# Reading the interface of a minibinder against a Roadblock/LAMTOR2 protein

An asparagine on one of the target's helices sits where two binder helices meet the surface, with acidic and hydrophobic residues nearby. The target is a bacterial Roadblock/LAMTOR2 domain-containing protein, and the binder is an 87-residue miniprotein.

Target sequence: MNVAKLNAAVEGLKTNLGECLLSTAIAMNIDGQSIAGFNANAKFAALIVKVINIINDAAKISGLPQIGRYATFDLQNDRVLVVLPLGEYIWGILLDSTKTQMGLLLNIEIPAAIDAFADAIS

Starting design: SLSDLIRKLFRDLPKYLKEALERAKAAGREPSDEELIRRALKLALEDLRGGEASDEEAERAFEEWKREEPEVFEHARGIVRRFLASQ

Here is the predicted structure of the unmutated complex.
């Protein structure tokens, strides 16, 4: 884990998304400890870990596949939450849906963020 | 490919923009958003190949990008404009 590269990955996301990005955190899957982020508190970090693990546990019991590269949640009050299961880490990204073009987000920005993260842990 | 280049550009865009702006200012110029995009594409091309790229190659990629993926190009232009405004 390269902490400087991890912080650079978060900074890249902030730069690329601008006002669209409301909060983000990269948290340890095991205990929800935040290791990088922007405008996020411990409750946000715990939430993204809990959500992924609850869904993946339910999927396992039901014989469904685990979450792949991301999950997206359309939330009330013009919010979208994107959660990235990245092995030992979970990356949560909270967005203003009125400023989000989902095609650009999912096809450009999310892949770029995943690539920057992979570089940070290699 | 153009797709690989665009993906590389967005991954490292803050780095490329900082370097491109620094070089333009050292030359005594205030670059346009399109000039920064061209310079950033050149840097991304160089990173992908592990060697130097020409200005002509960057210009070809720039024109192809604007033609083939105009919505993605305008997304990048927006990022660059915000970057310039913050300097």

All structures and outcomes here are computed, with designs compared by a predicted interface score and not by experiment. Each design is made from the template, meaning the best design so far, and its edits carry forward only if it becomes the new template.

## The acidic patch and the helix 4 contacts

Binder Arg7 forms a salt bridge with target Asp115, close to the target's like-charged Arg69. Binder Arg11 lies against target Asp115, Ala116 and Asp119, pairing with the last. What does R7E+R11H do?

The design is far inferior by the score and has no reliable predicted placement. Losing two positive charges opposite the aspartates probably outweighs any relief near Arg69, though the two edits cannot be judged separately.

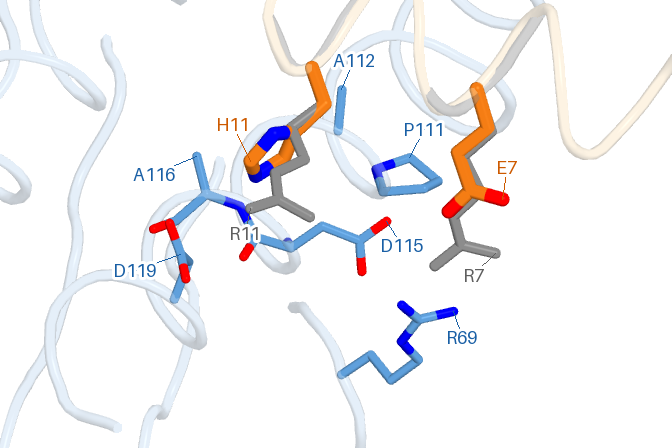
R7E+R11H laid onto the template's pose, with old side chains gray, new ones orange, and target residues including Arg69, Asp115 and Asp119 blue. In every panel, a dashed line is a polar contact in that particular model; some don't hold up in repeat predictions, and the text doesn't count them.

On binder helix 4, His75 rests against target Leu104 and Glu109 and hydrogen-bonds to the glutamate. How does H75Y fare?

By the score it is far inferior, and its docking is uncertain. Tyrosine is longer than histidine and holds its polar group farther out, so it may be unable to fit while keeping that hydrogen bond.

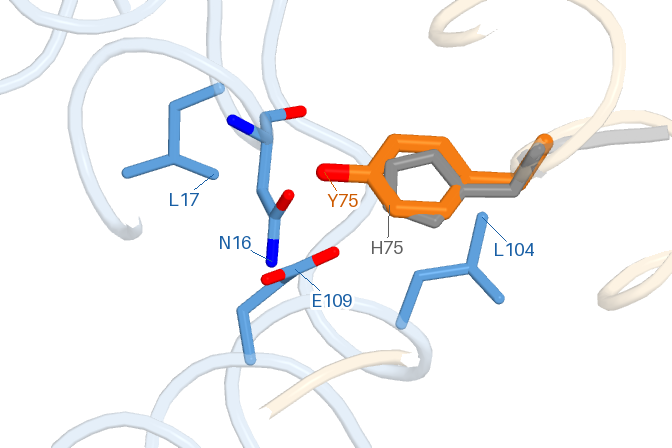
H75Y overlaid on the template's pose near target Leu104 and Glu109.

Binder Lys18 makes no lasting contact with the target. What happens when it changes along with the histidine, in K18E+H75Y?

This design is also far inferior, with no dependable pose. H75Y alone could account for that, and reversing the charge at position 18 brings no rescue.

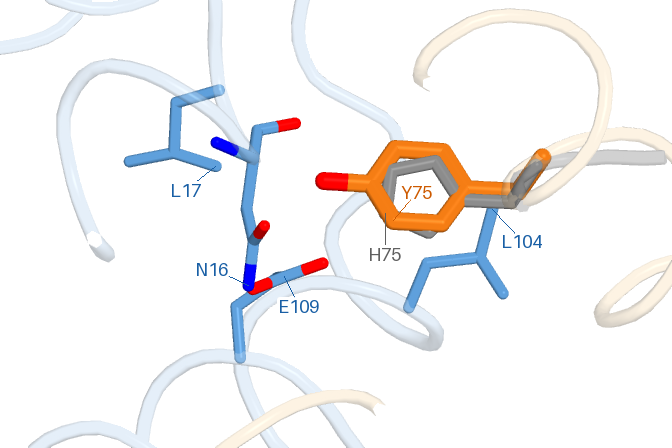
H75Y superimposed beside target Asn16, Leu17, Leu104 and Glu109.

Binder Leu13 only grazes target Asn16, and binder Glu71 only grazes target Leu104. What follows from L13H+E71N?

The result is inferior by the score, and the binder docks differently. Its His13 has no stable contact, while its Asn71 hydrogen-bonds to target Glu88 and lies against target Tyr89. These contacts belong to another pose, so they add nothing to the original interface. Either edit could be behind the shift.

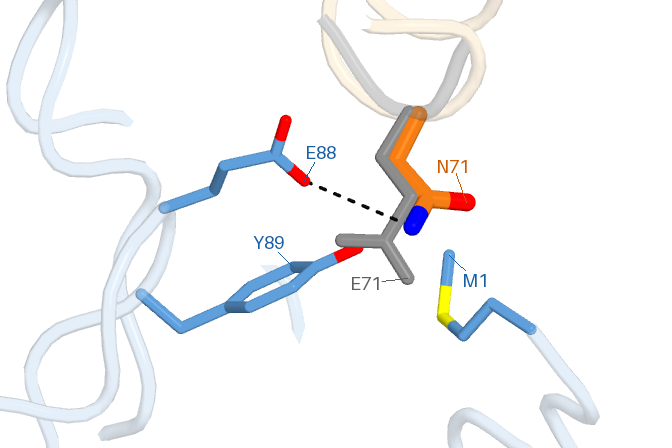
E71N near target Met1, Glu88 and Tyr89, with the old binder laid onto the new pose.

Binder Lys8 has no regular partner on the target, whereas His75 has its bond to target Glu109. Where does K8Q+H75Y rank?

It ranks far inferior to the template and cannot be placed with confidence. The tyrosine is again the likely cause, which leaves the effect of K8Q unknown.

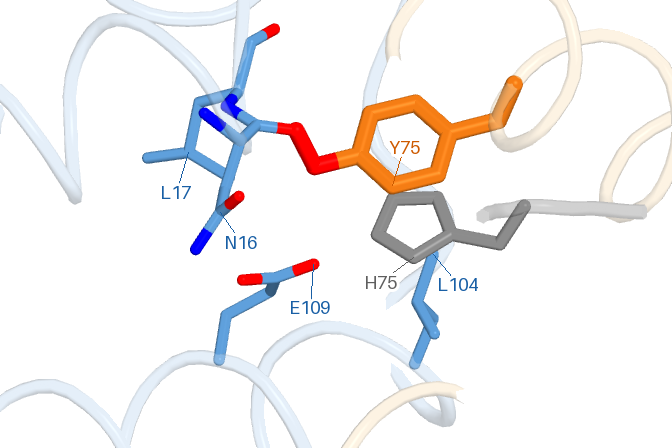
H75Y with target Asn16, Leu17, Leu104 and Glu109.

## Along the face of helix 1

Binder Pro14 sits against target Gly12 and Thr15. What is the effect of P14R?

The design is far superior by the score and becomes the template. Binder Arg14 lies along target Glu11 and Thr15 and hydrogen-bonds to Thr15, while binder Arg7 is no longer close to target Arg69. The gain plausibly comes from a long, flexible hydrogen-bond donor that brings positive charge near a glutamate. Removing proline may also steady the helix.

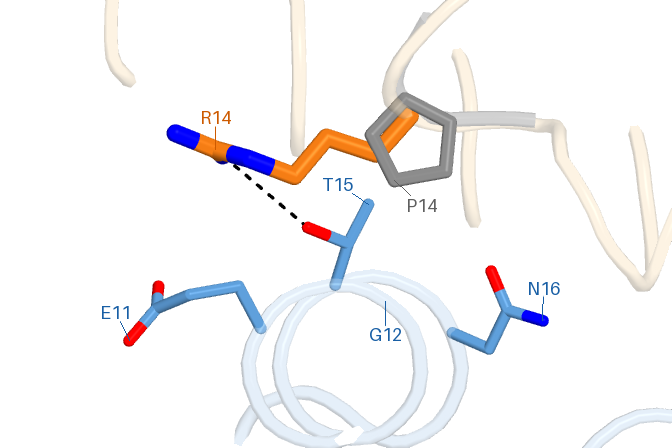
P14R beside target Glu11, Gly12, Thr15 and Asn16.

With binder Arg14 now against target Glu11 and Thr15, how does R14Y compare?

It is far inferior by the score, and no convincing pose emerges. A rigid, neutral ring probably cannot reproduce arginine's combination of charge and flexible hydrogen bonding.

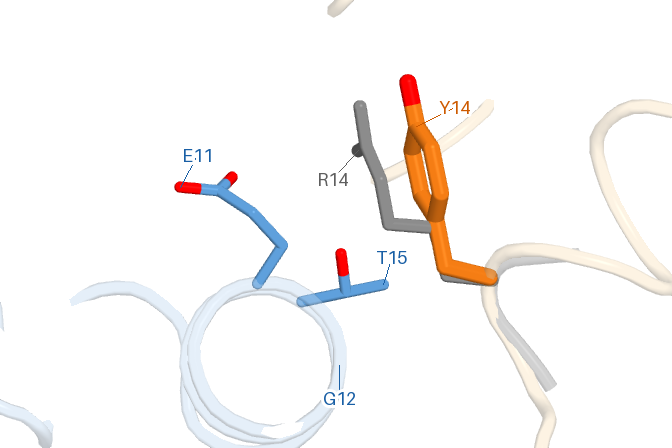
R14Y overlaid on the template's pose by target Glu11, Gly12 and Thr15.

Binder Arg11 spans target Asp115, Ala116 and Asp119. What does R11L do on its own?

The score marks it as far inferior, with the binder's position unresolved. Leucine offers hydrocarbon for packing but is shorter and uncharged, which suggests that this acidic patch favors a long, basic side chain.

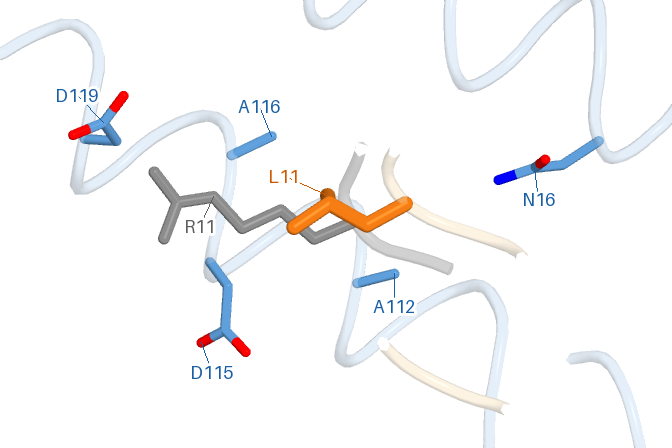
R11L among target Ala112, Asp115, Ala116 and Asp119.

R14G+R29G removes two binder side chains, one bonded to target Thr15 and one in a loop without sustained target contact. What is the outcome?

The design is far inferior and lacks a trustworthy pose. Losing the Arg14 contacts is the simplest explanation, although either glycine could also loosen the binder's fold.

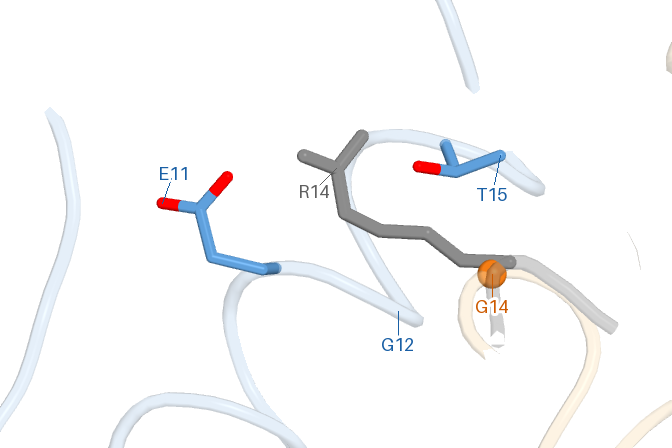
R14G superimposed near target Glu11, Gly12 and Thr15.

## Around target Thr15 and Asn16

Binder Ile79 nestles against target Thr15 and Asn16, while binder Tyr16 has no consistent target contact. How does Y16A+I79F turn out?

By the score it is far inferior, and the docking is unreliable. Phenylalanine may be too bulky for this spot, or losing the tyrosine may weaken the binder's own packing.

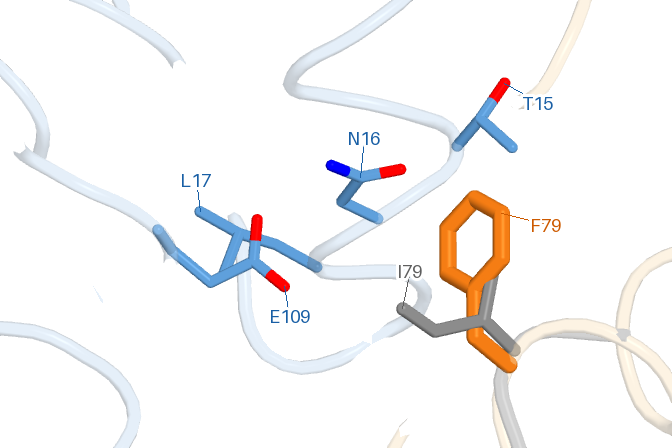
I79F overlaid on the template's pose near target Thr15, Asn16, Leu17 and Glu109.

What if I79V alone shortens the binder side chain that meets target Thr15 and Asn16?

That design is inferior by the score. Val79 touches the same two residues, so a change of partners does not explain the drop. With one carbon fewer, it may fill the space less snugly.

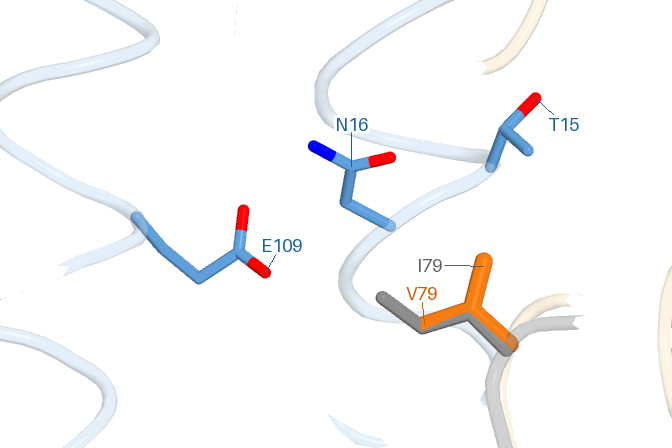
I79V beside target Thr15, Asn16 and Glu109.

Binder Leu13 brushes target Asn16, and binder His75 still meets target Leu104 and Glu109. What does L13P+H75Y give on this template?

It gives a far inferior design with no settled placement. Proline could distort helix 1, but H75Y has already produced a drop of this kind by itself.

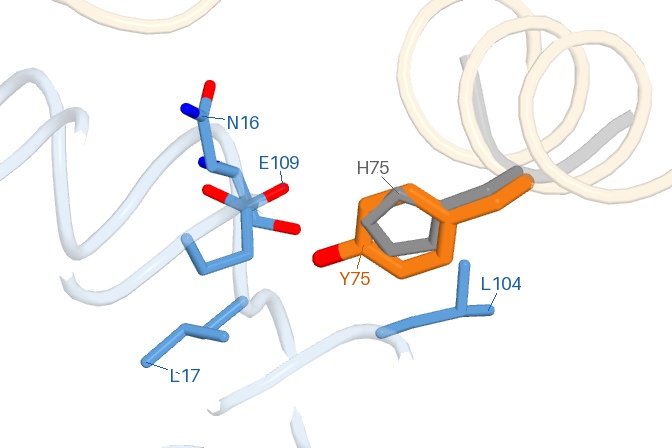
H75Y superimposed among target Asn16, Leu17, Leu104 and Glu109.

Binder Arg82 hydrogen-bonds to the backbone of target Thr15 and Asn16, and binder Arg11 pairs with target Asp119. How does R11I+R82N fare?

The pair is far inferior by the score, leaving the pose in doubt. Isoleucine cannot form a salt bridge, and asparagine is probably too short to reach the same backbone atoms. The share due to R82N is unknown.

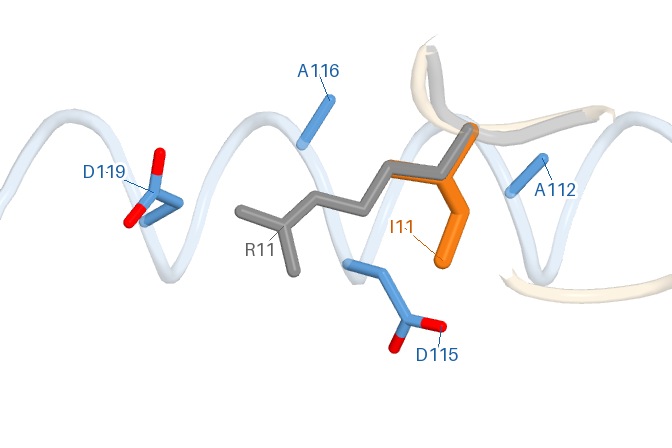
R11I overlaid near target Ala112, Asp115, Ala116 and Asp119.

Binder Phe10 leans on target Ile108 and makes a backbone hydrogen bond to target Asn16. Binder Glu71 just skims target Gln101 and Leu104. What comes of F10Q+E71K?

The outcome is far inferior by the score, without a credible pose. Glutamine could keep a backbone bond, so the loss of hydrophobic ring packing is a likelier cause, though E71K may contribute.

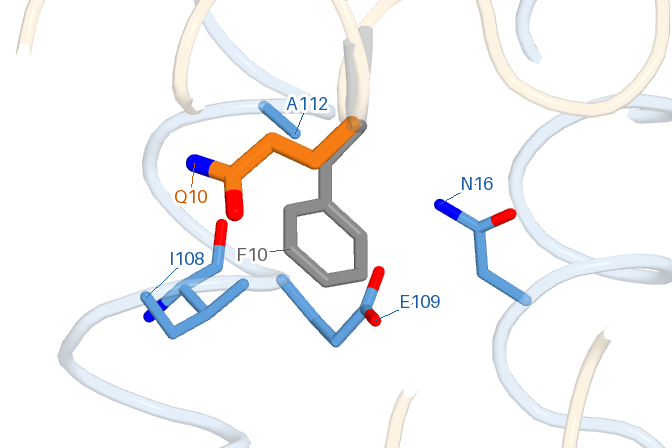
F10Q superimposed beside target Asn16, Ile108, Glu109 and Ala112.

## The scaffold and the interface rim

Neither binder Arg39 on helix 2 nor binder Ser86 on helix 4 keeps contact with the target. What does R39E+S86E do?

This design is superior by the score and becomes the template. Neither glutamate engages the target, but binder Arg82 gains a contact with target Gly18. A small adjustment of helix 4 might be involved, though the contacts cannot show which edit matters.

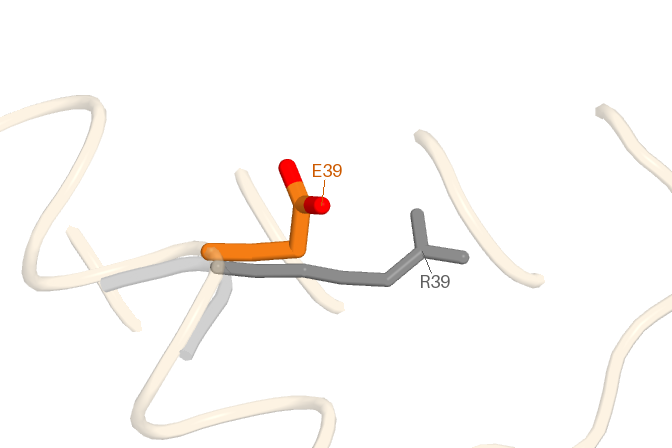
R39E on the binder, with no target residue close enough to draw.

Binder Glu71 lightly touches target Gln101 and Leu104, and binder Ile79 rests on target Thr15 and Asn16. How does E71K+I79V compare?

It is inferior to the template. Lys71 grazes only Leu104, and Val79 keeps both partners. The result resembles that of I79V alone, so looser packing may be enough to explain it.

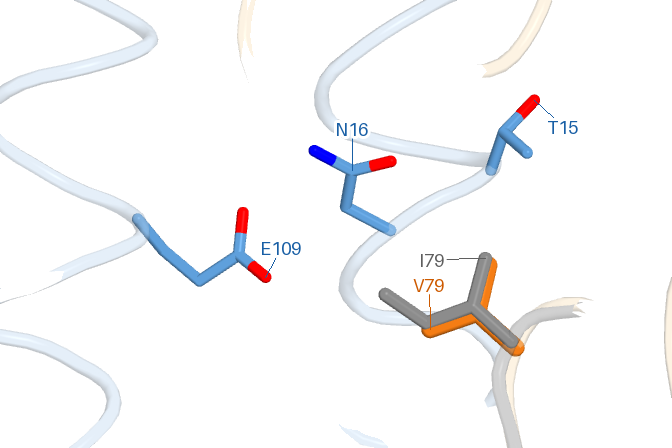
I79V with target Thr15, Asn16 and Glu109.

Binder Lys8 on helix 1 and Trp65 on helix 3 both lack persistent target contacts. What happens with K8R+W65L?

By the score the design is superior, and both edits pass into the template. Neither new side chain gains a lasting partner on the target, so the contacts leave the improvement unexplained.

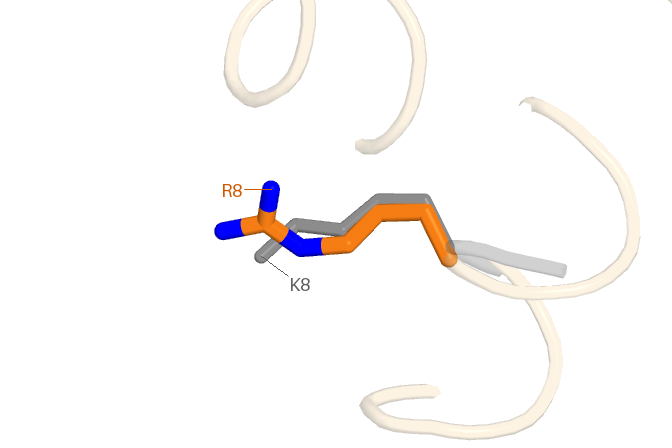
K8R on the binder, with no target residue within drawing range.

Binder Arg7 pairs with target Asp115 and is again near target Arg69, while binder Arg14 meets target Glu11 and Thr15. Where does R7N+R14W stand?

It is inferior by the score. Asn7 hydrogen-bonds to Asp115 in place of the salt bridge. Trp14 spreads over target Ala8, Glu11, Gly12 and Thr15 but lacks the hydrogen bond to Thr15. A large ring can therefore fit in the model, yet its broader packing apparently does not repay the charges and bonds lost across the two edits.

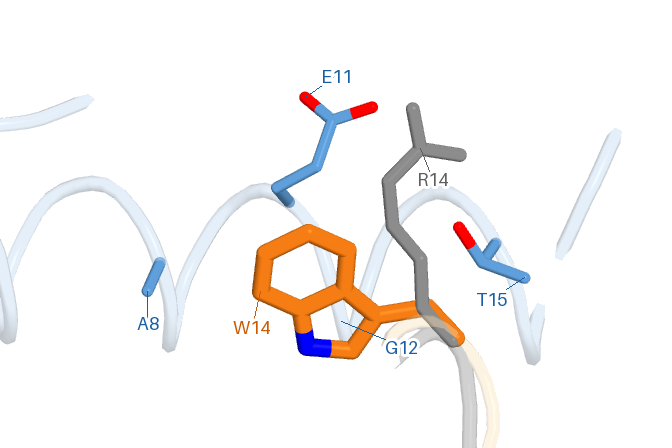
R14W beside target Ala8, Glu11, Gly12 and Thr15.

## The whole interface

The best design overall carries K8R+P14R+R39E+W65L+S86E. It is far superior to the start by the score, and its interface is predicted with confidence.

Final design: SLSDLIRRLFRDLRKYLKEALERAKAAGREPSDEELIREALKLALEDLRGGEASDEEAERAFEELKREEPEVFEHARGIVRRFLAEQ

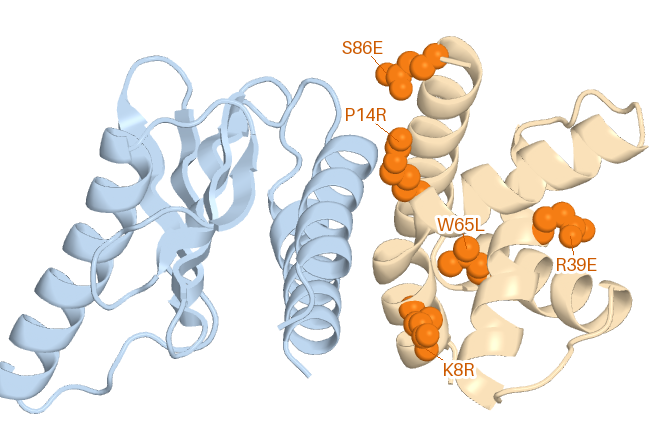
The final complex, with the target pale blue, the binder pale orange, and side chains that differ from the start as orange spheres.

The predictions favor a binder that meets this target with helices 1 and 4. On helix 1, they favor long, basic side chains: Arg7 pairing with target Asp115, Arg11 covering target Asp115, Ala116 and Asp119, and Arg14 reaching target Glu11 and Thr15. Arg11 keeps its packing in the final model, though not its earlier salt bridge. Binder Phe10, together with Val72 from helix 4, supplies hydrophobic contact with target Ile108.

On helix 4, the favored set is a compact hydrogen-bonding His75 against target Glu109, an aliphatic Ile79 against target Thr15 and Asn16, and a long Arg82 reaching their backbone. Single edits support the choices at binder positions 11, 14, 75 and 79. The case for 7, 10 and 82 rests on contacts and paired edits, and that for 72 on contacts alone.

The predictions argue against removing the positive charges that face the target on helix 1, putting tyrosine at position 14 or 75, or trimming position 79 to valine. With the contact residues preserved, edits away from the interface can still improve predicted binding.